Substitutions in a minibinder against the putative universal stress protein YxiE

The target is the putative universal stress protein YxiE from Nitrosotenuis.

Target sequence: MWQTGMFKDILVPYDNSPPSQNALKIASDIARSNNATVHLLYVIQEVMLPNYFGRTQLNKTMKEYEKEIYNDLKAQALNLLQEQKQKNEKLGIPTKIGTSYGNTSKQILESIKKNKIDLVVIGTTSRKGLSKIRALGSVARKVSEESPCPVLLVH

Starting binder sequence: MRVELRIYRKRYRNGGRGLALELPDGSIVSMYIDPDGEPVSSDEVTVEEVDEEELDEEERRAFEQLLEIFPEAQPELFEEYLREVRRRR

Here is the predicted structure of the unmutated complex.
Amino acid sequence: MWQTGMFKDILVPYDNSPPSQNALKIASDIARSNNATVHLLYVIQEVMLPNYFGRTQLNKTMKEYEKEIYNDLKAQALNLLQEQKQKNEKLGIPTKIGTSYGNTSKQILESIKKNKIDLVVIGTTSRKGLSKIRALGSVARKVSEESPCPVLLVH
Amino acid sequence: MRVELRIYRKRYRNGGRGLALELPDGSIVSMYIDPDGEPVSSDEVTVEEVDEEELDEEERRAFEQLLEIFPEAQPELFEEYLREVRRRR
């Protein structure tokens, strides 16, 4: 017989894609049943920012543009997450939001430790069996293989 | 028809191990078995489907931990799974 309250902190990597929306829905249902907190994480990847260019004066100007782009991406991510947080909290589901920068799987794995996450829910494409496990995108694969807590992959 | 729970053993190049369960709707729940806080590299992970009877003691503890997710994720399918297990015995 399973008991409520077994999970306290559930991590959902979220980028507003349909798979991540489905993951959030499933994680939120589990959180409600367990009186758990949902942690929404948006990872800003390095590839979302422009590459640096060479000359010293141009490098300073390009660094200023890169910072502005990063701040815009972060602001957009936080607005997105805040919308989902508000929806969850109207349903009685405590929800924390956060952003990070860097390699997506590494940032997720670091968040698991930092926030003492006991379940990760990640959205994937619909497939079955060994072909699904072998065909996972690099983020879902690395997180599911390296996470110290259970990772639920949903479609 | 039948509600099926499939079990996959993962073996890592560095000697580490993992376990995954495929739930009846196709969802996967997975974890690294030896979480002693050390970083793991998932290079060249091999995966094979196994029967529950093939699990050793550490794998069985992971199996039981991952199985806790099943009723939370799919409560109706979990109840049907339990009914099928009872019918086999």

Every structure and binding outcome here comes from computation, and none has been measured in an experiment.

The first mutant carries S42Y. The binder's Ser42 sits in a loop against the target's Glu145 and Glu146, hydrogen bonding to both and, through its backbone, to Arg141. Swap in S42Y and the binder is predicted to end up much weaker than the starting design. Tyr42 still touches both glutamates, but the hydrogen bonds are gone, as are those from the binder's Ser30 and Tyr32 to the target's Ser144 and Ser147. A small serine probably lets the loop approach more closely than a ring can.

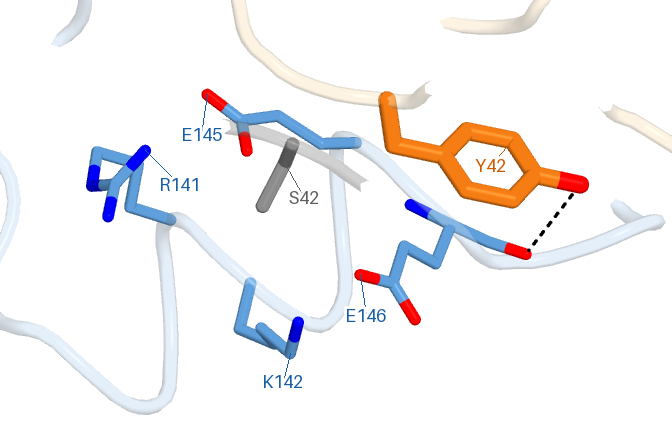
S42Y near the target's Arg141, Lys142, Glu145 and Glu146, with the old side chain in gray, the new one in orange and target residues in blue. The close-ups each come from a single predicted structure, whose polar contacts are dashed; a bond that most other predictions lack is treated as absent in the text.

L67D changes a leucine in the binder's first helix that only grazes the target's Trp2. With L67D installed, the binder is expected to prove far inferior. Asp67 lies more fully against Trp2, while the binder's Ser42 loses its hydrogen bond to the target's Glu145. These changes hardly explain so large a drop. Aspartate is a poor helix former and costly to bury, so the binder's own fold may suffer.

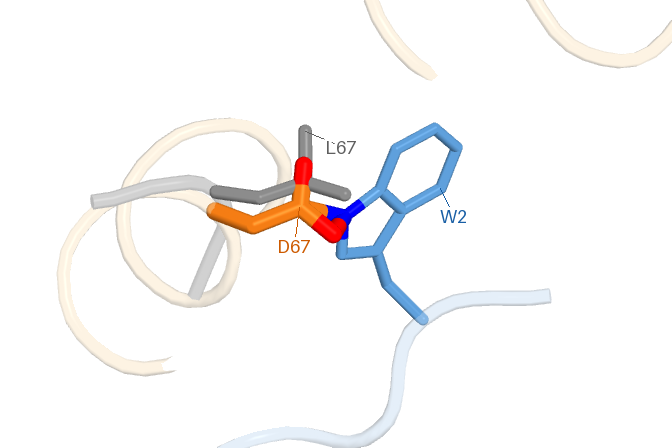
L67D beside the target's Trp2.

V40L lengthens a binder loop residue that brushes the target's Glu146. Assessed computationally, this mutant underperforms the starting design. Leu40 makes only light contact with Glu145 and Glu146, and the binder's Ser42 loses hydrogen bonds to both, while its Ser30 loses one to the target's Ser144. The longer reach of leucine may nudge the loop out of place.

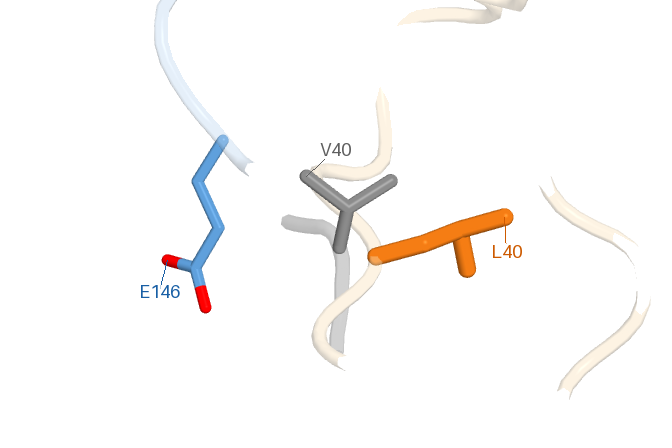
V40L beside the target's Glu146.

M31F alters the binder's third strand, where Met31 rests against the target's Pro150. When M31F is introduced, predicted binding is greatly weakened. The mutant cannot be placed reliably on the target, so there are no new contacts to interpret. A rigid ring may be too bulky for a space that flexible methionine can adapt to.

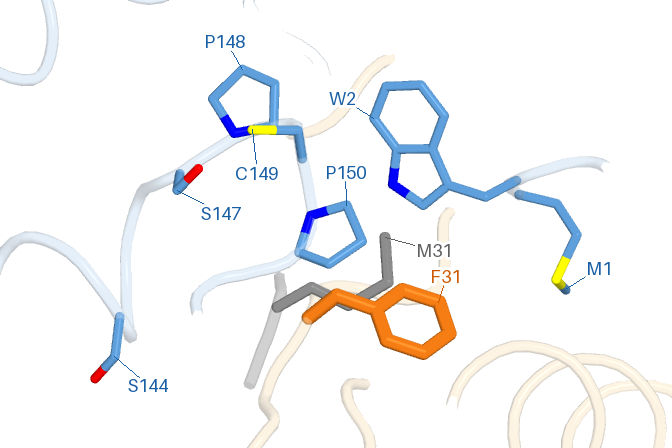
M31F with the target's Met1, Trp2, Ser144 and Ser147 through Pro150.

Y32L changes the next residue along that strand, a tyrosine whose backbone hydrogen bonds to the backbone of the target's Ser147. Swapping in Y32L is predicted to leave the binder stronger, and this mutant becomes the best design so far. Leu32 only skims the target's Glu145, Glu146 and Ser147, and the backbone bond disappears, along with some contacts elsewhere. The contacts do not account for the gain, though a smaller nonpolar side chain may sit more comfortably here.

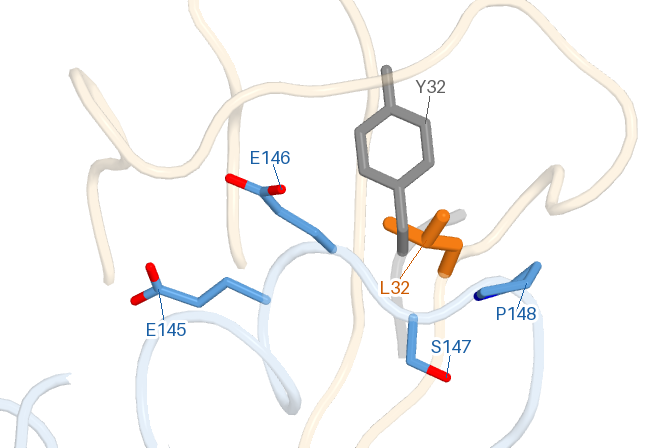
Y32L near the target's Glu145, Glu146, Ser147 and Pro148.

Building on Y32L, L32K puts a positive charge in place of the leucine that skims the target's Glu145, Glu146 and Ser147. Swap in L32K and the modelled binder ends up much weaker, so leucine stays. Lys32 lies against both glutamates, but no salt bridge appears. The binder's Tyr12 loses its hydrogen bond to Glu145, and its Ser42 loses a backbone bond to Glu146. The long, charged side chain probably disturbs these neighbors without repaying the cost of shedding its water.

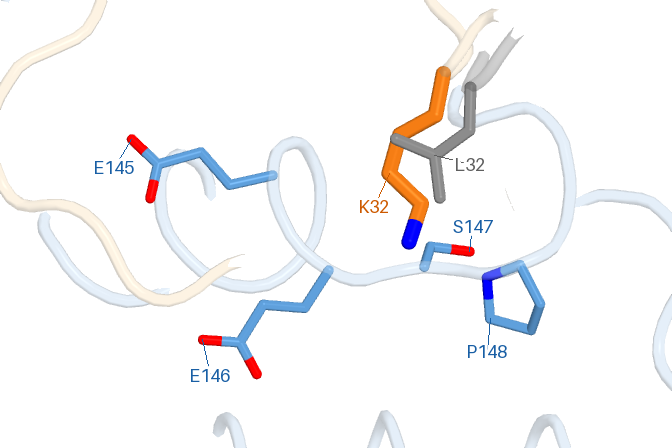
L32K near the target's Glu145, Glu146, Ser147 and Pro148.

P71Y replaces a proline in the binder's first helix that has no consistent target contact in the best design so far. With P71Y installed, the binder is expected to prove superior, and the substitution is carried forward with Y32L. Tyr71 has no consistent contact either. However, the binder's Ile28 now reaches the target's Leu136, and its Ile69 meets the target's Leu119 and Leu152. The benefit is probably indirect: proline lacks the backbone NH that helices use for hydrogen bonding, and replacing it may let the helix seat better.

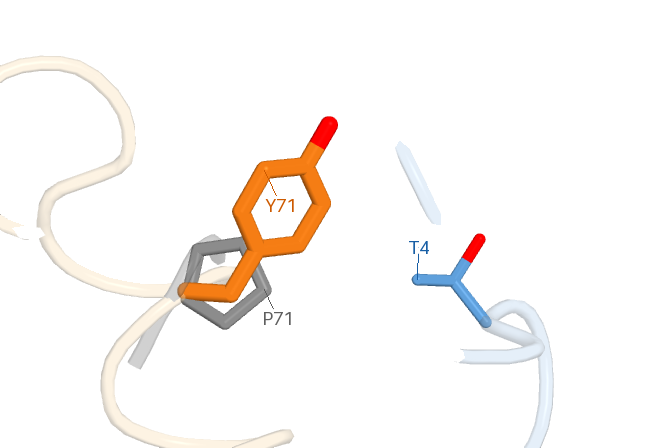
P71Y near the target's Thr4.

A73L enlarges a residue in the same helix that lightly touches the target's Ile26, Ile30 and Leu152. Assessed in the model, the mutant underperforms the best design so far. Leu73 presses against Leu152, and the binder gains contacts elsewhere, including a hydrogen bond from its Ser30 to the target's Ser144. The contacts leave the decline unexplained, although a site that fits alanine may be cramped for leucine.

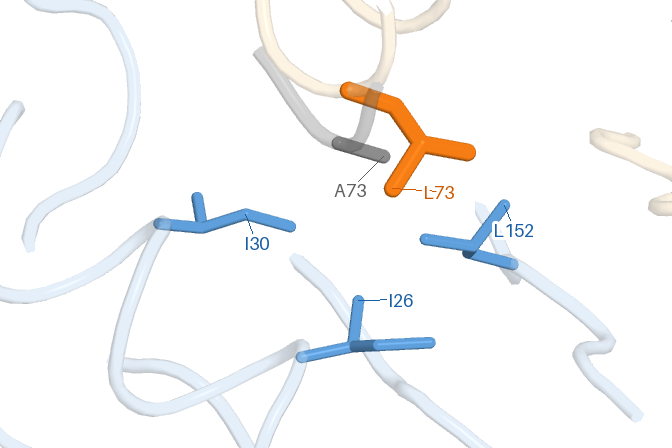
A73L among the target's Ile26, Ile30 and Leu152.

Q65N shortens a glutamine in the binder's first helix that makes no lasting contact with the target. When Q65N is introduced, predicted binding is essentially unchanged, and the substitution is not kept. Asn65 grazes the target's Met6, while the binder's Ile69 loses touch with the target's Leu152. Exchanging one amide for another probably matters little at the margin of the interface.

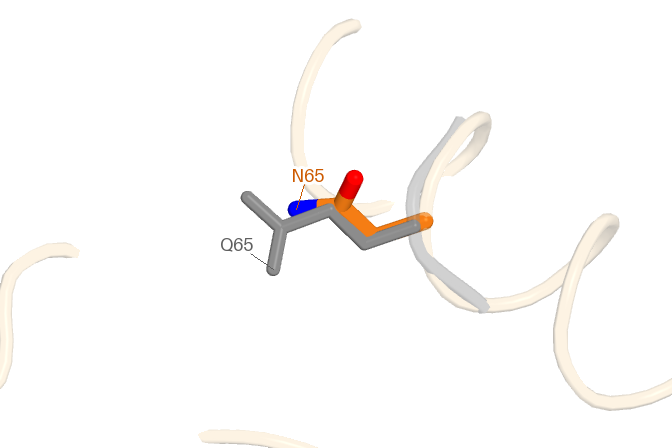
Q65N, with no target residue close enough to be drawn.

V40P changes the binder's loop valine, which now brushes the target's Glu145 and Glu146. Swapping in V40P should leave the binder about equally good, according to the prediction, and valine is retained. Pro40 makes the same light contacts. Proline is compact like valine, and the loop apparently tolerates its restricted backbone.

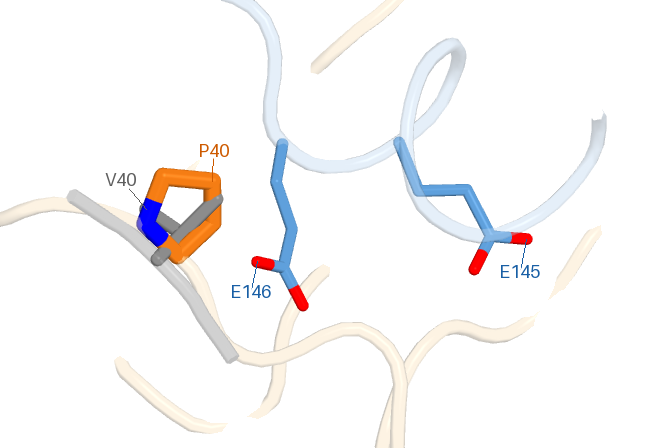
V40P beside the target's Glu145 and Glu146.

E68N removes a negative charge from the binder's first helix, where Glu68 lies against the target's Trp2. Swap in E68N and the binder is predicted to bind much like the best design so far, which stays as it is. Asn68 gives up Trp2, but hydrogen bonds to the backbone of the target's Gln3 and touches its Met6. The new contacts seem to offset the old, suggesting that the charge is dispensable.

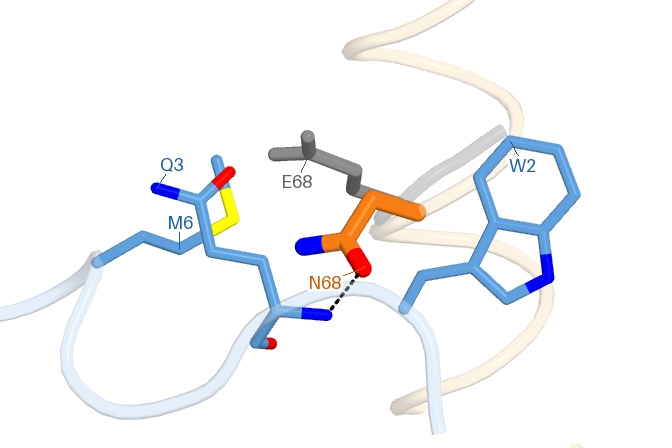
E68N near the target's Trp2, Gln3 and Met6.

M31Q puts a polar side chain in place of the binder methionine resting on the target's Pro150. With M31Q installed, the binder is expected to prove equivalent, and methionine is retained. Gln31 keeps the contact with Pro150. Glutamine resembles methionine in length and flexibility, so shape may count for more here than hydrophobicity.

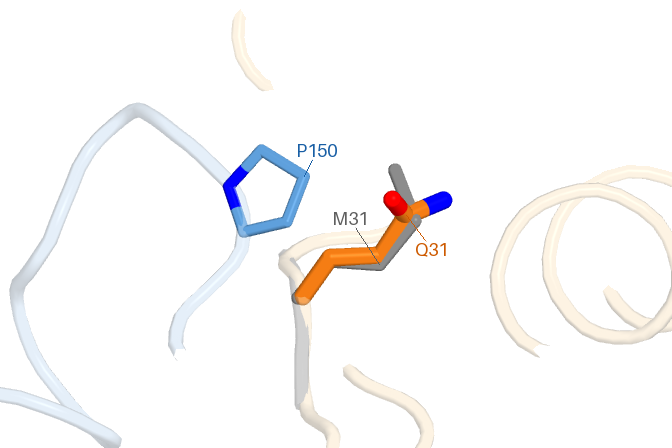
M31Q against the target's Pro150.

M31L offers the target's Pro150 a branched hydrocarbon in place of that same methionine. Assessed by prediction, the mutant underperforms the best design so far. Leu31 still touches Pro150, but the binder's Tyr8 loses a hydrogen bond to the target's Ser131. Leucine and phenylalanine both branch at the gamma carbon, whereas methionine and glutamine are slender there, so the site may have little room for width near the backbone.

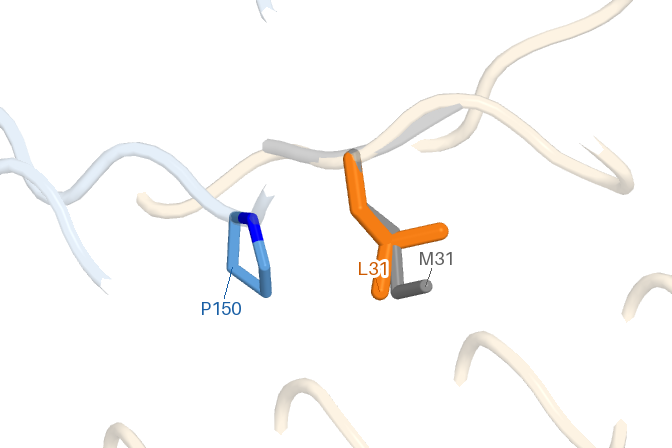
M31L against the target's Pro150.

Y12E changes a tyrosine in the binder's first strand that lies against the target's Glu145 and hydrogen bonds to its backbone. When Y12E is introduced, modelled binding is weakened. Glu12 still touches Glu145, but loses the hydrogen bond and brings two negative charges together. Other contacts rearrange, and the binder's Ile28 leaves the target's Leu136. Repulsion and the missing bond are the likely causes.

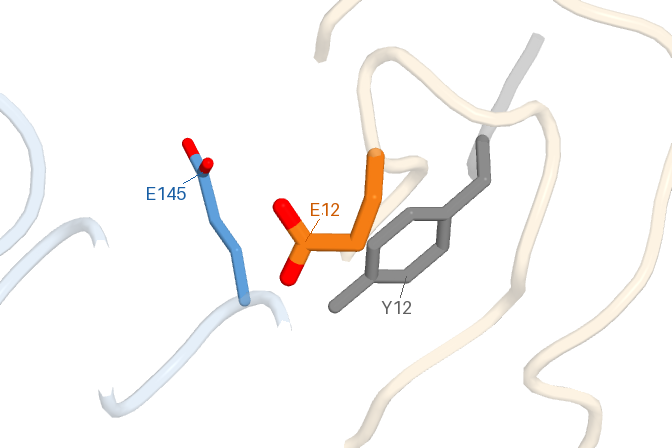
Y12E beside the target's Glu145.

V40I adds a carbon to the binder valine that brushes the target's Glu145 and Glu146. Swapping in V40I is predicted to leave the binder about as good as before, and it is not adopted. Ile40 touches the glutamates just as lightly. Valine, isoleucine and proline all hold their bulk near the backbone, which may suit this loop better than leucine does, though leucine was tried in the starting design.

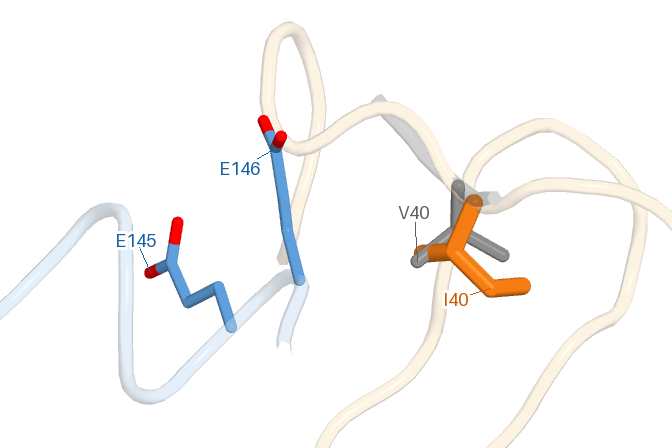
V40I beside the target's Glu145 and Glu146.

I28Y alters a residue in the binder's third strand that touches the target's Lys132, Ile133, Leu136 and Leu153 and pairs with the backbone of Leu153. Swap in I28Y and the binder ends up with about the same predicted affinity, so isoleucine stays. Tyr28 loses Ile133 and Leu136, but keeps Lys132, Leu153 and the backbone hydrogen bond. Strand pairing and the remaining packing may be what matter most here.

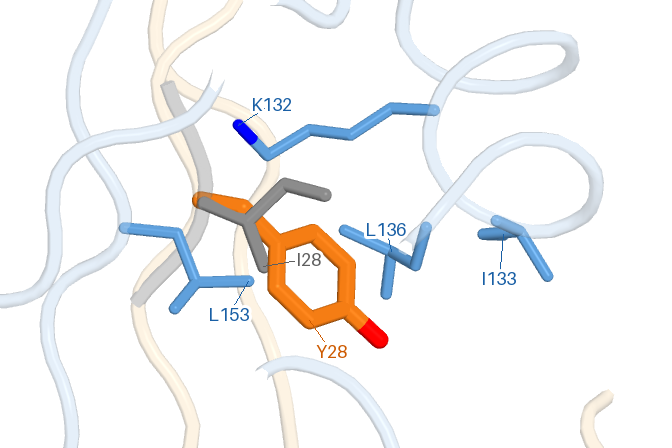
I28Y among the target's Lys132, Ile133, Leu136 and Leu153.

V29I enlarges the neighboring binder residue, which grazes the target's Val151 and Leu152. With V29I installed, the binder is expected to prove equivalent, and valine is retained. Ile29 sits more firmly against Leu152, but the binder's Ile69 loses that same partner, and its Tyr8 loses the bond to the target's Ser131. The gain and losses plausibly cancel.

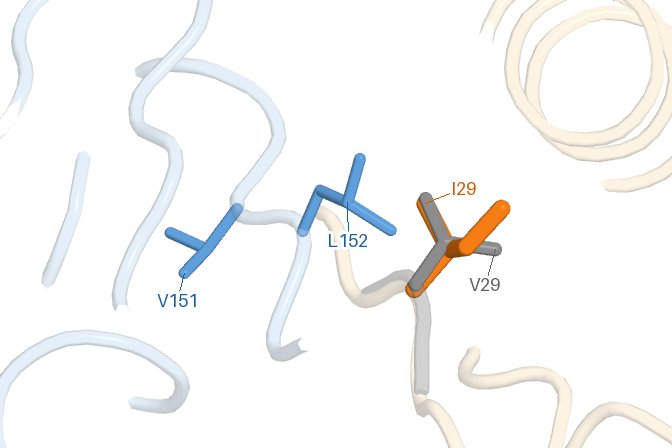
V29I beside the target's Val151 and Leu152.

The best design overall carries Y32L and P71Y. It is predicted to bind far better than the starting design, with a confidently modelled interface.

Final binder sequence: MRVELRIYRKRYRNGGRGLALELPDGSIVSMLIDPDGEPVSSDEVTVEEVDEEELDEEERRAFEQLLEIFYEAQPELFEEYLREVRRRR

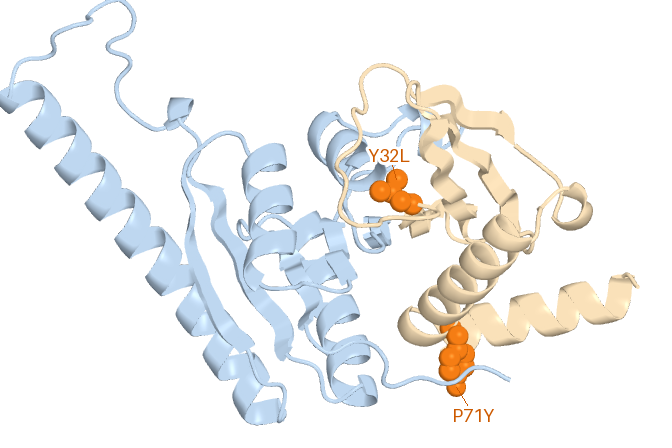
The final complex, with the target in pale blue, the binder in pale orange and the side chains that differ from the start as orange spheres.

The predictions favor a binder that pairs a strand with the target's, through the backbones of binder residues 28 and 30 and the target's Leu153 and Val151. On that binder strand, position 28 accepts isoleucine or tyrosine, position 31 favors slender methionine or glutamine against the target's Pro150, and position 32 favors leucine. Around the target's Glu145 and Glu146, the models prefer the hydrogen bonding of the binder's Tyr12 and small Ser42, with valine, isoleucine or proline at 40.

In the binder's first helix, Ile69 supplies hydrophobic contact with the target's Phe7, Leu119, Pro150 and Leu152, and Glu72 hydrogen bonds to the target's Asn34, though neither position was varied. The predictions favor leucine at 67, tyrosine over proline at 71 and a small alanine at 73. They argue against a ring at 31 or 42, leucine at 31, 40 or 73, an acid at 12 or 67, and lysine at 32, even with the target's glutamates close by.